# Mutating a minibinder against a DUF192 protein

The target was a DUF192 domain-containing protein from Spirochaetota.

Target sequence: MALSCSAQSANKDDPNKPNPTLKTLTLAAGDVKVEAEVAATELERNRGLMFRKTLKDGKGMLFVFEADQKVAFWMKNTSLPLSLAYISSDGRILQILDLQPFSEQSRPSERSVRYALEVPQGWFSRVGLKVGDTFEIPALK

Starting binder sequence: MLLFALFEDYDGEMSEEEAKRRVRRAVRRVKRSGLLMFFDDPDELLSQFLQLRPDFMKDKLSEEEARRVVDEALGE

Predicted starting complex, target first:
């Protein structure tokens, strides 16, 4: 008798995996620079920084939406303490939020946004960025 | 996360039937986008819809009826 058990019965992506290393862009706000992985597809945006173990100052993840829209973030499966900026299409920071690790409470944008940027918690304050400051964000297609 | 955007563009009057249609459409979009894998169960998905629903929907659809619509759409 031969017993063969497939430990992997699903043919789908595993929701318990982090994003692979994504293509990066360097964003600038005056003299401040951040190198951000770009999450551009629905799947990439929904994985976000889930299961990531480290994120250093000067690094982040830029979420790019296909149109201006109101969005919401949660911290499901996300152990890193993060700050989140909601950003308009012209690169202006509209909101900065500190996100509690593992919280499934939705944190919506107050206005339509084109981008969101996640960075280590407190980073915006440490580098002197605030609501109203503007990132130069290279065009994406 | 894009869940909130699913309810944003409404400038008509909200009826109970229109609220049901919008919840149904939102669930179908989550299914088509492959995003169900990020939710542990239907209650988690419902919880997000209830947190994100616009003020003009709040009195049009009870939590119990929203659950029925979500469950029905998930079973399609």
């Amino acid at each position: 008798m031969a017993l063969s058990c497939s430990a992997q019965s699903a043919n789908k992506d595993d929701p318990n995996k982090p994003n692979p290393t994504l293509k990066t862009l360097t964003l600038a706000a005056g003299d401040v620079k951040v190198e951000a992985e770009v999450a551009a597809t629905e799947l990439e945006r929904n994985r976000g920084l889930m299961f990531r173990k480290t994120l250093k100052d000067g690094k982040g993840m830029l979420f790019v939406f296909e149109a201006d829209q109101k969005v919401a973030f949660w911290m499901k499966n996300t152990s890193l303490p993060l700050s989140l900026a909601y950003i308009s299409s012209d690169g202006r920071i509209l909101q900065i939020l500190d996100l509690q690790p593992f919280s499934e409470q939705s944190r919506p944008s107050e206005r339509s946004v084109r981008y969101a940027l996640e960075v280590p918690q407190g980073w915006f304050s440490r580098v002197g960025l605030k609501v109203g400051d503007t990132f130069e964000i290279p065009a994406l297609k | 996360m894009l869940l909130f955007a699913l309810f944003e563009d409404y400038d008509g009057e909200m009826s109970e039937e229109e609220a049901k249609r919008r919840v149904r459409r939102a669930v179908r979009r989550v299914k088509r986008s492959g995003l169900l894998m990020f939710f542990d169960d239907p209650d988690e998905l419902l919880s997000q819809f209830l947190q994100l629903r616009p003020d003009f929907m709040k009195d049009k659809l009870s939590e119990e009826e929203a659950r029925r619509v979500v469950d029905e759409a998930l079973g399609e």

All structures and binding outcomes described here were computed predictions, not measurements.

1. Binder Ala5 to Ser vs. the parent sequence, meaning the best design so far: predicted to be about equivalent. In the binder's first strand, alanine had rested against target Gln69. Serine instead hydrogen-bonded to the backbone of target Lys70, while binder Leu3 paired with target Ala72. Losses elsewhere, including the bond from binder Gln48 to target Ser106, may have offset these gains. The mutation was not kept.

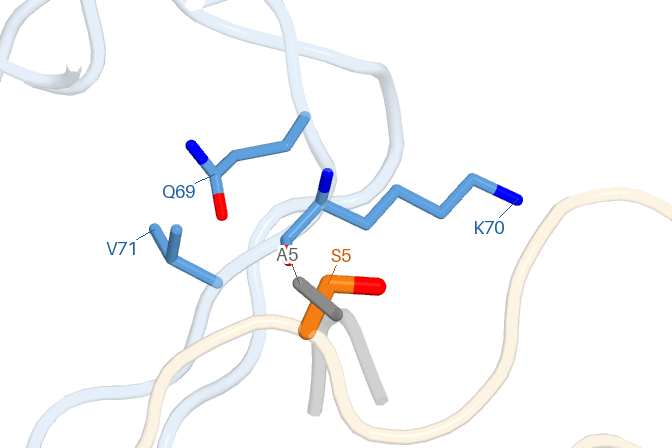
Ala5 to Ser, with the old side chain gray, the new one orange, and target Gln69, Lys70 and Val71 blue. Each close-up shows one of several predicted models, with close polar atoms joined by dashes; the description keeps to bonds found in a majority of the models.

2. Change: Phe49 to Ile. Predicted effect on the binder's hold: neither clearly tighter nor looser. Neither residue at this second-helix position made steady contact with the target. Binder Met1 gained contacts with target Met50, Trp74 and Glu118, while binder Met37 lost some packing. The parent sequence stayed unchanged.

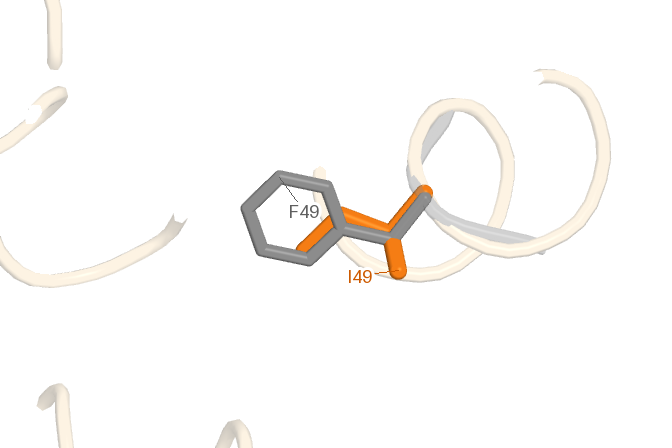
Phe49 to Ile, with no target residue close enough to draw.

3. Together, Met37 to Glu and Leu52 to Trp were predicted to fall far short of the parent sequence and were dropped. Loop residue Met37 had touched target Asp13, Pro15 and Leu43, and second-helix Leu52 had touched target Ala72, Ser106 and Pro108. The variant could not be placed reliably. Repulsion from Asp13 or crowding by the bulky tryptophan could have been responsible.

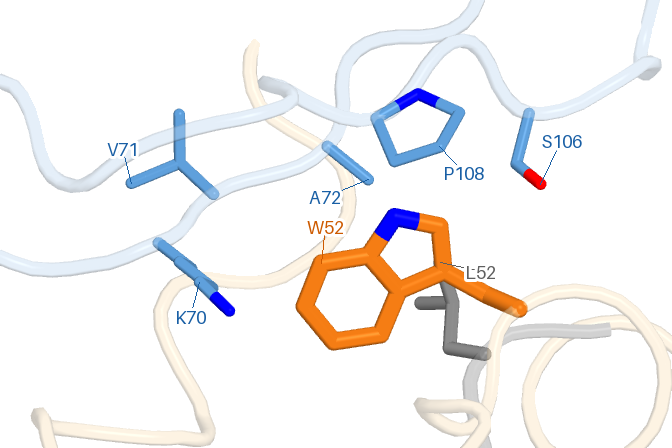
Leu52 to Trp, with target Ala72, Ser106 and Pro108.

4. The Leu2 to Asn and Leu35 to Arg mutations were jointly about neutral for predicted affinity. In the strand, Asn2 reached target Phe65 and Val71, where leucine had lacked a steady partner. In the loop, Arg35 kept the contact with target Asn46 and added a salt bridge to target Glu42. Stripping water from polar groups can cost as much as their contacts repay, which may have happened here. Neither was kept.

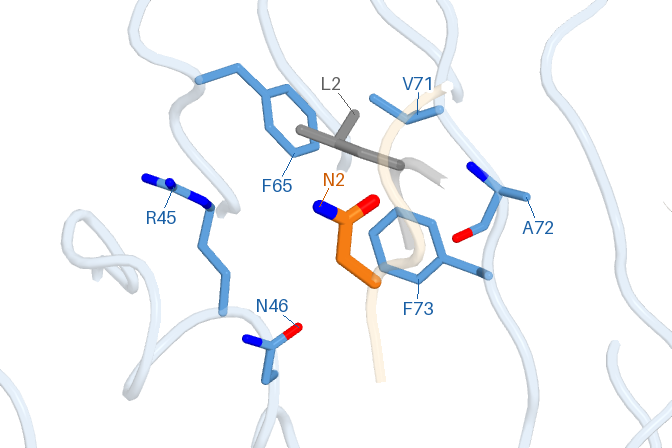
Leu2 to Asn near target Phe65 and Val71, with the old binder laid onto the new pose.

5. Phe38 to Ala with Leu52 to Met vs. the parent sequence: predicted weaker. The loop's phenylalanine had nestled among target Pro15, Leu43, Asn46, Arg47 and Met50, a space alanine would be too small to fill. However, the variant's position on the target was uncertain, and the more flexible methionine in the second helix may also have mattered. Both were discarded.

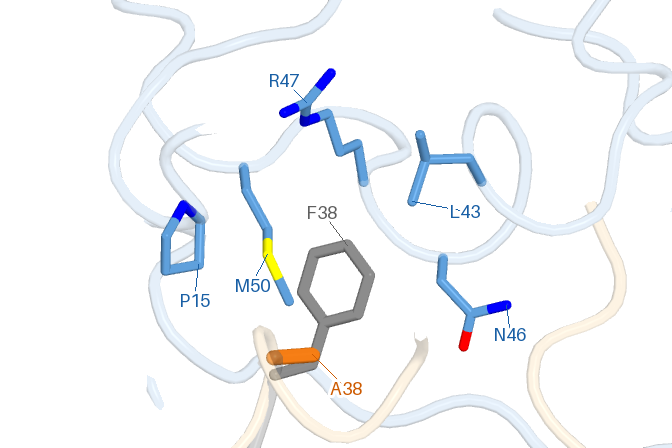
Phe38 to Ala near target Pro15, Leu43 and Met50, with the variant laid onto the earlier design's pose.

6. Change: Asp55 to His. Predicted effect on the binder's hold: tighter. This second-helix aspartate had no consistent target contact, and histidine only grazed target Lys70 and Pro108. Binder Met1 gained packing against target Met50 and backbone hydrogen bonds to target Trp74 and Glu118. Those had also appeared in trial 2 without benefit, so the contacts did not fully explain the gain. His55 joined the parent sequence.

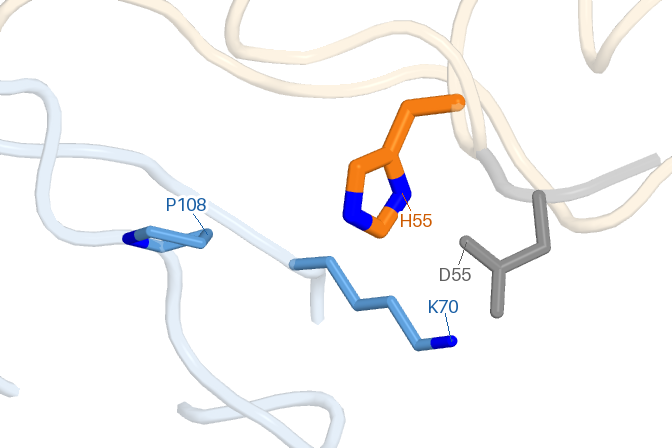
Asp55 to His near target Lys70 and Pro108, with the old binder laid onto the new pose.

7. Phe38 to Leu was predicted to underperform the parent sequence. Leucine kept the contact with target Pro15 and the backbone bond to target Lys76, but traded target Leu43, Asn46, Arg47 and Met50 for Asn16 and Trp74. This suggested that the site favored the ring's size and shape over hydrophobicity alone. Phe38 stayed.

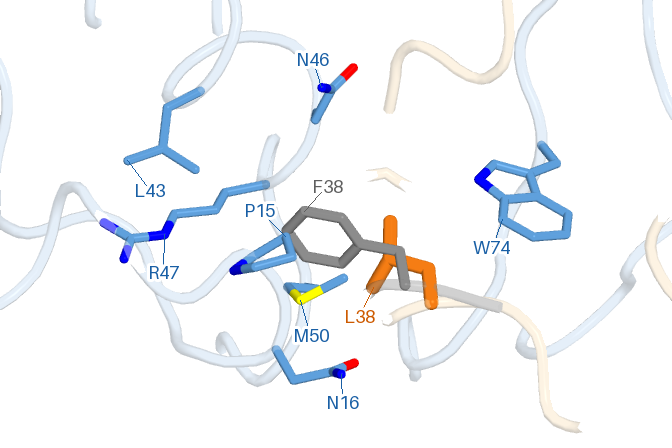
Phe38 to Leu, with target Pro15, Asn16, Leu43, Asn46, Arg47, Met50 and Trp74.

8. The Met37 to Trp mutation reduced predicted affinity and was dropped. Tryptophan still touched target Asp13 and Pro15 and added Asp14. Meanwhile, binder Met1 shifted from target Asn46 and Met50 toward Phe63 and Phe73, losing its hydrogen bond to target Glu118. The larger loop residue may have unsettled the strand's tip.

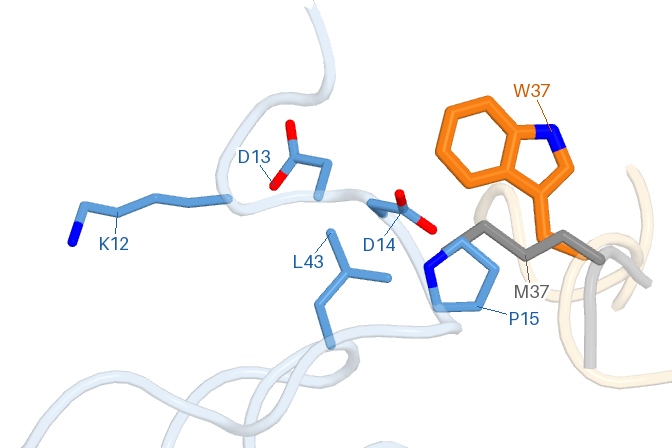
Met37 to Trp, with target Asp13, Asp14 and Pro15.

9. Phe4 to Tyr, Ala5 to Lys and Gln51 to Arg vs. the parent sequence: predicted far weaker. Tyr4 hydrogen-bonded to target Arg45, Lys5 formed salt bridges with target Glu42 and Glu66, and second-helix Arg51 kept a bond to target Ser106. However, backbone pairing disappeared between binder position 4 and target Ala72, and between binder Leu2 and target Arg45. The new polar contacts apparently could not make up for a displaced strand. No single mutation could be blamed, and none was kept.

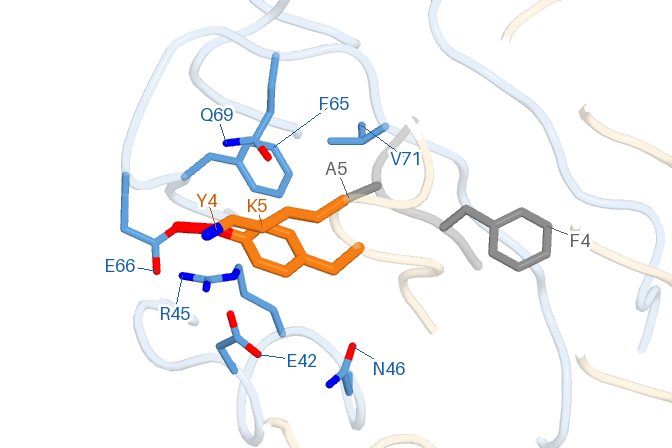
Phe4 to Tyr and Ala5 to Lys, with target Glu42, Arg45, Glu66 and Gln69.

10. Change: Glu44 to Met. Predicted effect on the binder's hold: looser. Methionine preserved this second-helix position's packing against target Trp74 and Lys76 but could not form the salt bridge to Lys76. Binder Leu6 also lost its pairing with target Lys70. The bridge seemed worth more than relief from the nearby negative charge of target Glu104, and Glu44 stayed.

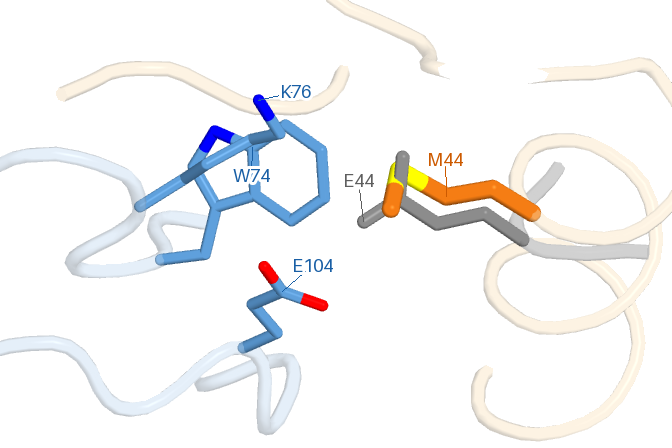
Glu44 to Met, with target Trp74, Lys76 and Glu104.

11. As a set, Leu3 to Ile, Phe4 to Ile and Leu6 to Gly were predicted to outperform the parent sequence. Both isoleucines preserved backbone pairing with target Ala72. Gly6 gave up packing against target Lys70 and Val71 but kept its backbone bond to Lys70 and added one to target Gln69. Binder Leu2 and Ala5 gained contacts with target Asn46 and Val71, respectively. Beta-branched residues such as isoleucine favor strands and may have helped, though no mutation was tested alone. All three were carried forward.

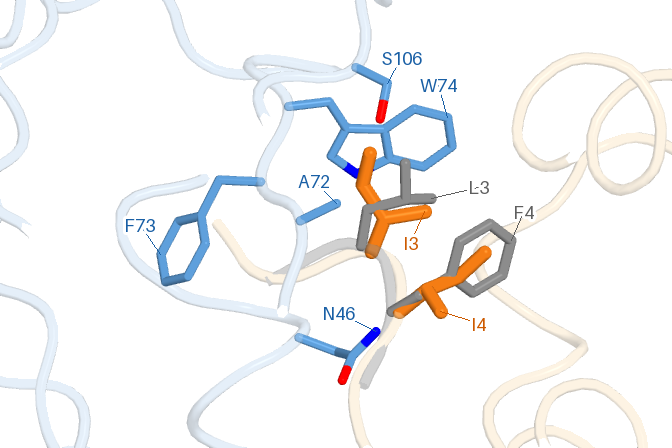
Leu3 to Ile and Phe4 to Ile, with target Ala72, Phe73, Trp74 and Ser106.

12. The Asp9 to Glu mutation sharply reduced predicted affinity. In the loop after the strand, aspartate had leaned on target Arg111 and hydrogen-bonded to target Ser112. Glutamate only brushed target Lys70 and Ser112, and binder Arg29 lost a salt bridge to target Glu66. With the charge unchanged, the extra methylene probably spoiled the geometry. Asp9 was retained.

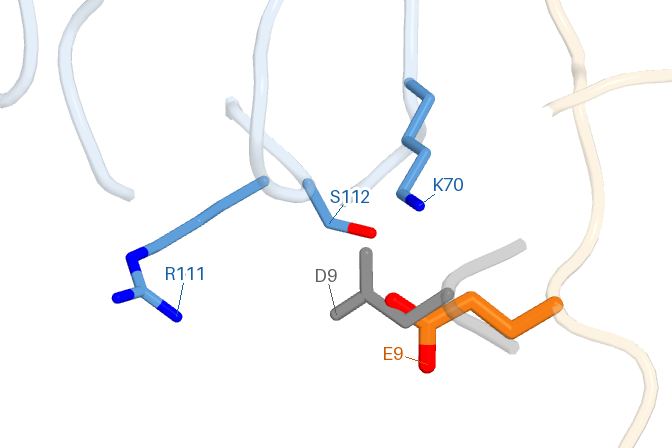
Asp9 to Glu, with target Lys70, Arg111 and Ser112.

13. Asp43 to Glu vs. the parent sequence: predicted roughly equivalent. The chemical change matched the previous trial's, but neither residue at this second-helix position steadily engaged the target. Extra length presumably mattered little without a partner to fit. The mutation was not adopted.

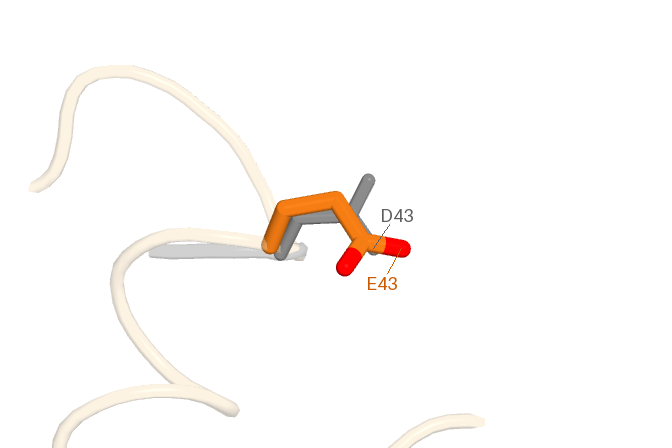
Asp43 to Glu, with no target residue near enough to show.

14. Change: Ser33 to Gln. Predicted effect on the binder's hold: looser. Both residues touched target Glu42 from the first helix, so the local contact offered no explanation. Farther away, binder Phe7 lost its pairing with target Lys70, and binder Asp9 traded its bond to the backbone of target Ser112 for a salt bridge with Lys70, hinting at a shifted strand. Glutamine was not kept.

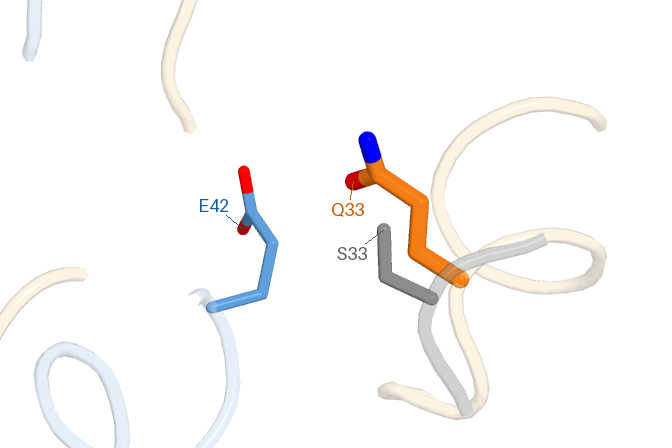
Ser33 to Gln, with target Glu42.

15. Gln48 to Arg was predicted to underperform the parent sequence by a wide margin and was discarded. Like glutamine, arginine reached from the second helix to target Trp74 and bonded to the backbone of target Glu104. Yet binder Leu2 and Ala5 lost packing, and binder Gly6 lost its pairing with target Lys70. Accommodating the longer, charged side chain may have pried the strand away.

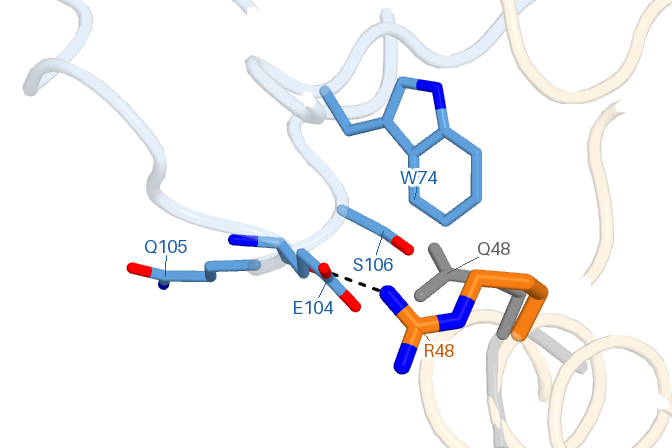
Gln48 to Arg, with target Trp74, Glu104, Gln105 and Ser106.

16. The Phe7 to His mutation lowered predicted affinity. Histidine still touched target Lys70 but no longer paired with its backbone. At the strand's other end, binder Met1 and Leu2 lost backbone bonds to target Glu118, Arg45 and Asn46. The smaller, more polar ring may have supported the strand less well, and Phe7 stayed.

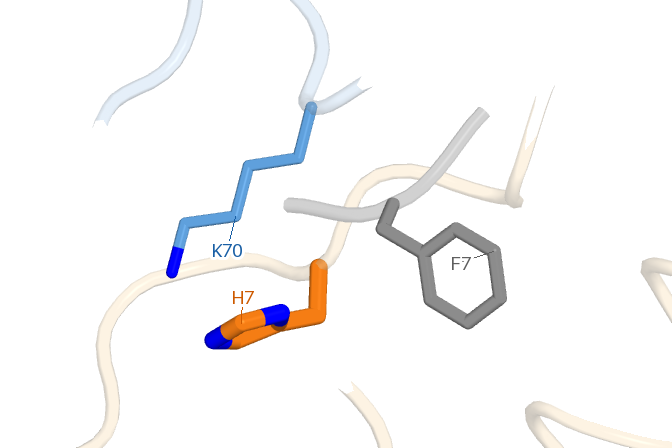
Phe7 to His, with target Lys70.

17. Ala5 to Trp vs. the parent sequence: predicted weaker. Alanine had fitted against target Val71, whereas tryptophan only skimmed target Ala72. Binder Met1 and Leu2 lost hydrogen bonds, and binder Ile3 lost its packing with Ala72. The indole was probably too large for this mid-strand position, and it was not kept.

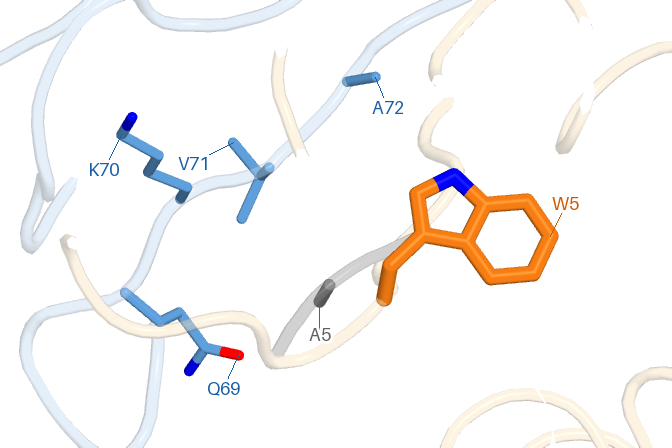
Ala5 to Trp, with target Gln69, Lys70, Val71 and Ala72.

18. Change: Leu2 to Val with Ser33 to Glu. Predicted effect on the binder's hold: tighter. Valine kept the backbone bonds to target Arg45 and Asn46 and the packing with target Phe65 and Phe73, though it no longer lay against Asn46 or Val71. Binder Met1 exchanged packing with target Asn46 and Trp74 for Gly48, Leu49 and Glu118. Glu33 touched target Glu42, as serine had, despite their like charges. A compact, beta-branched valine may have seated the strand's tip better, but its effect was not isolated. Both mutations were kept.

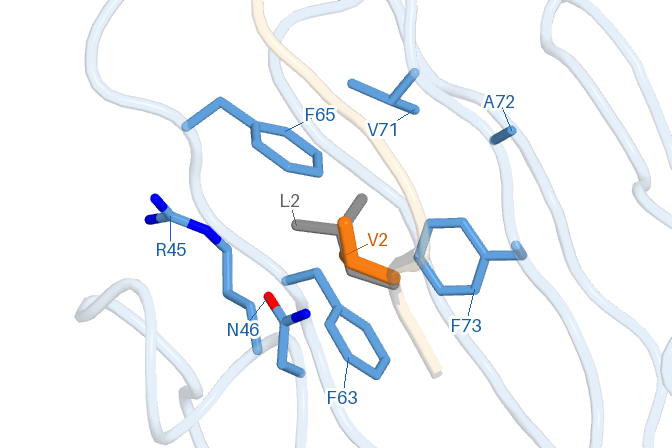
Leu2 to Val, with target Arg45, Asn46, Phe65 and Phe73.

The best design came from trial 18 and was predicted to bind far better than the starting sequence, with a confidently modelled interface. It carried Leu2 to Val, Leu3 to Ile, Phe4 to Ile, Leu6 to Gly, Ser33 to Glu and Asp55 to His.

Final binder sequence: MVIIAGFEDYDGEMSEEEAKRRVRRAVRRVKREGLLMFFDDPDELLSQFLQLRPHFMKDKLSEEEARRVVDEALGE

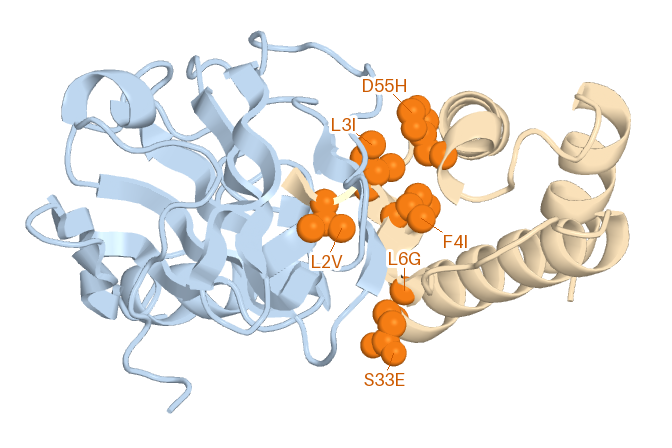
The final complex, with the target pale blue, the binder pale orange and the side chains that differ from the start as orange spheres.

The predictions favored a binder whose first strand paired, backbone to backbone, with target Arg45, Lys70, Ala72 and Trp74. The preferred strand had Met1 tucked against target Leu49 and Met50, beta-branched hydrophobic residues at positions 2 to 4, small residues at 5 and 6, and phenylalanine at 7. Just beyond it, a short aspartate at 9 bonded to target Ser112.

Elsewhere, they favored phenylalanine at binder position 38, among target Pro15, Leu43 and Met50, and methionine at 37. Acidic residues at 40 and 44 met target Lys76, and glutamine at 48 lay against target Trp74. Binder Leu52, His55 and Phe56 covered target Pro108, although position 56, like 1 and 40, was never varied.

The predictions disfavored tryptophan at binder positions 5 and 37, histidine at 7, a longer acid at 9, glutamine at 33, arginine at 48, and removal of the ring at 38 or the charge at 44. New side-chain contacts, even salt bridges, generally did not pay when the strand lost backbone hydrogen bonds.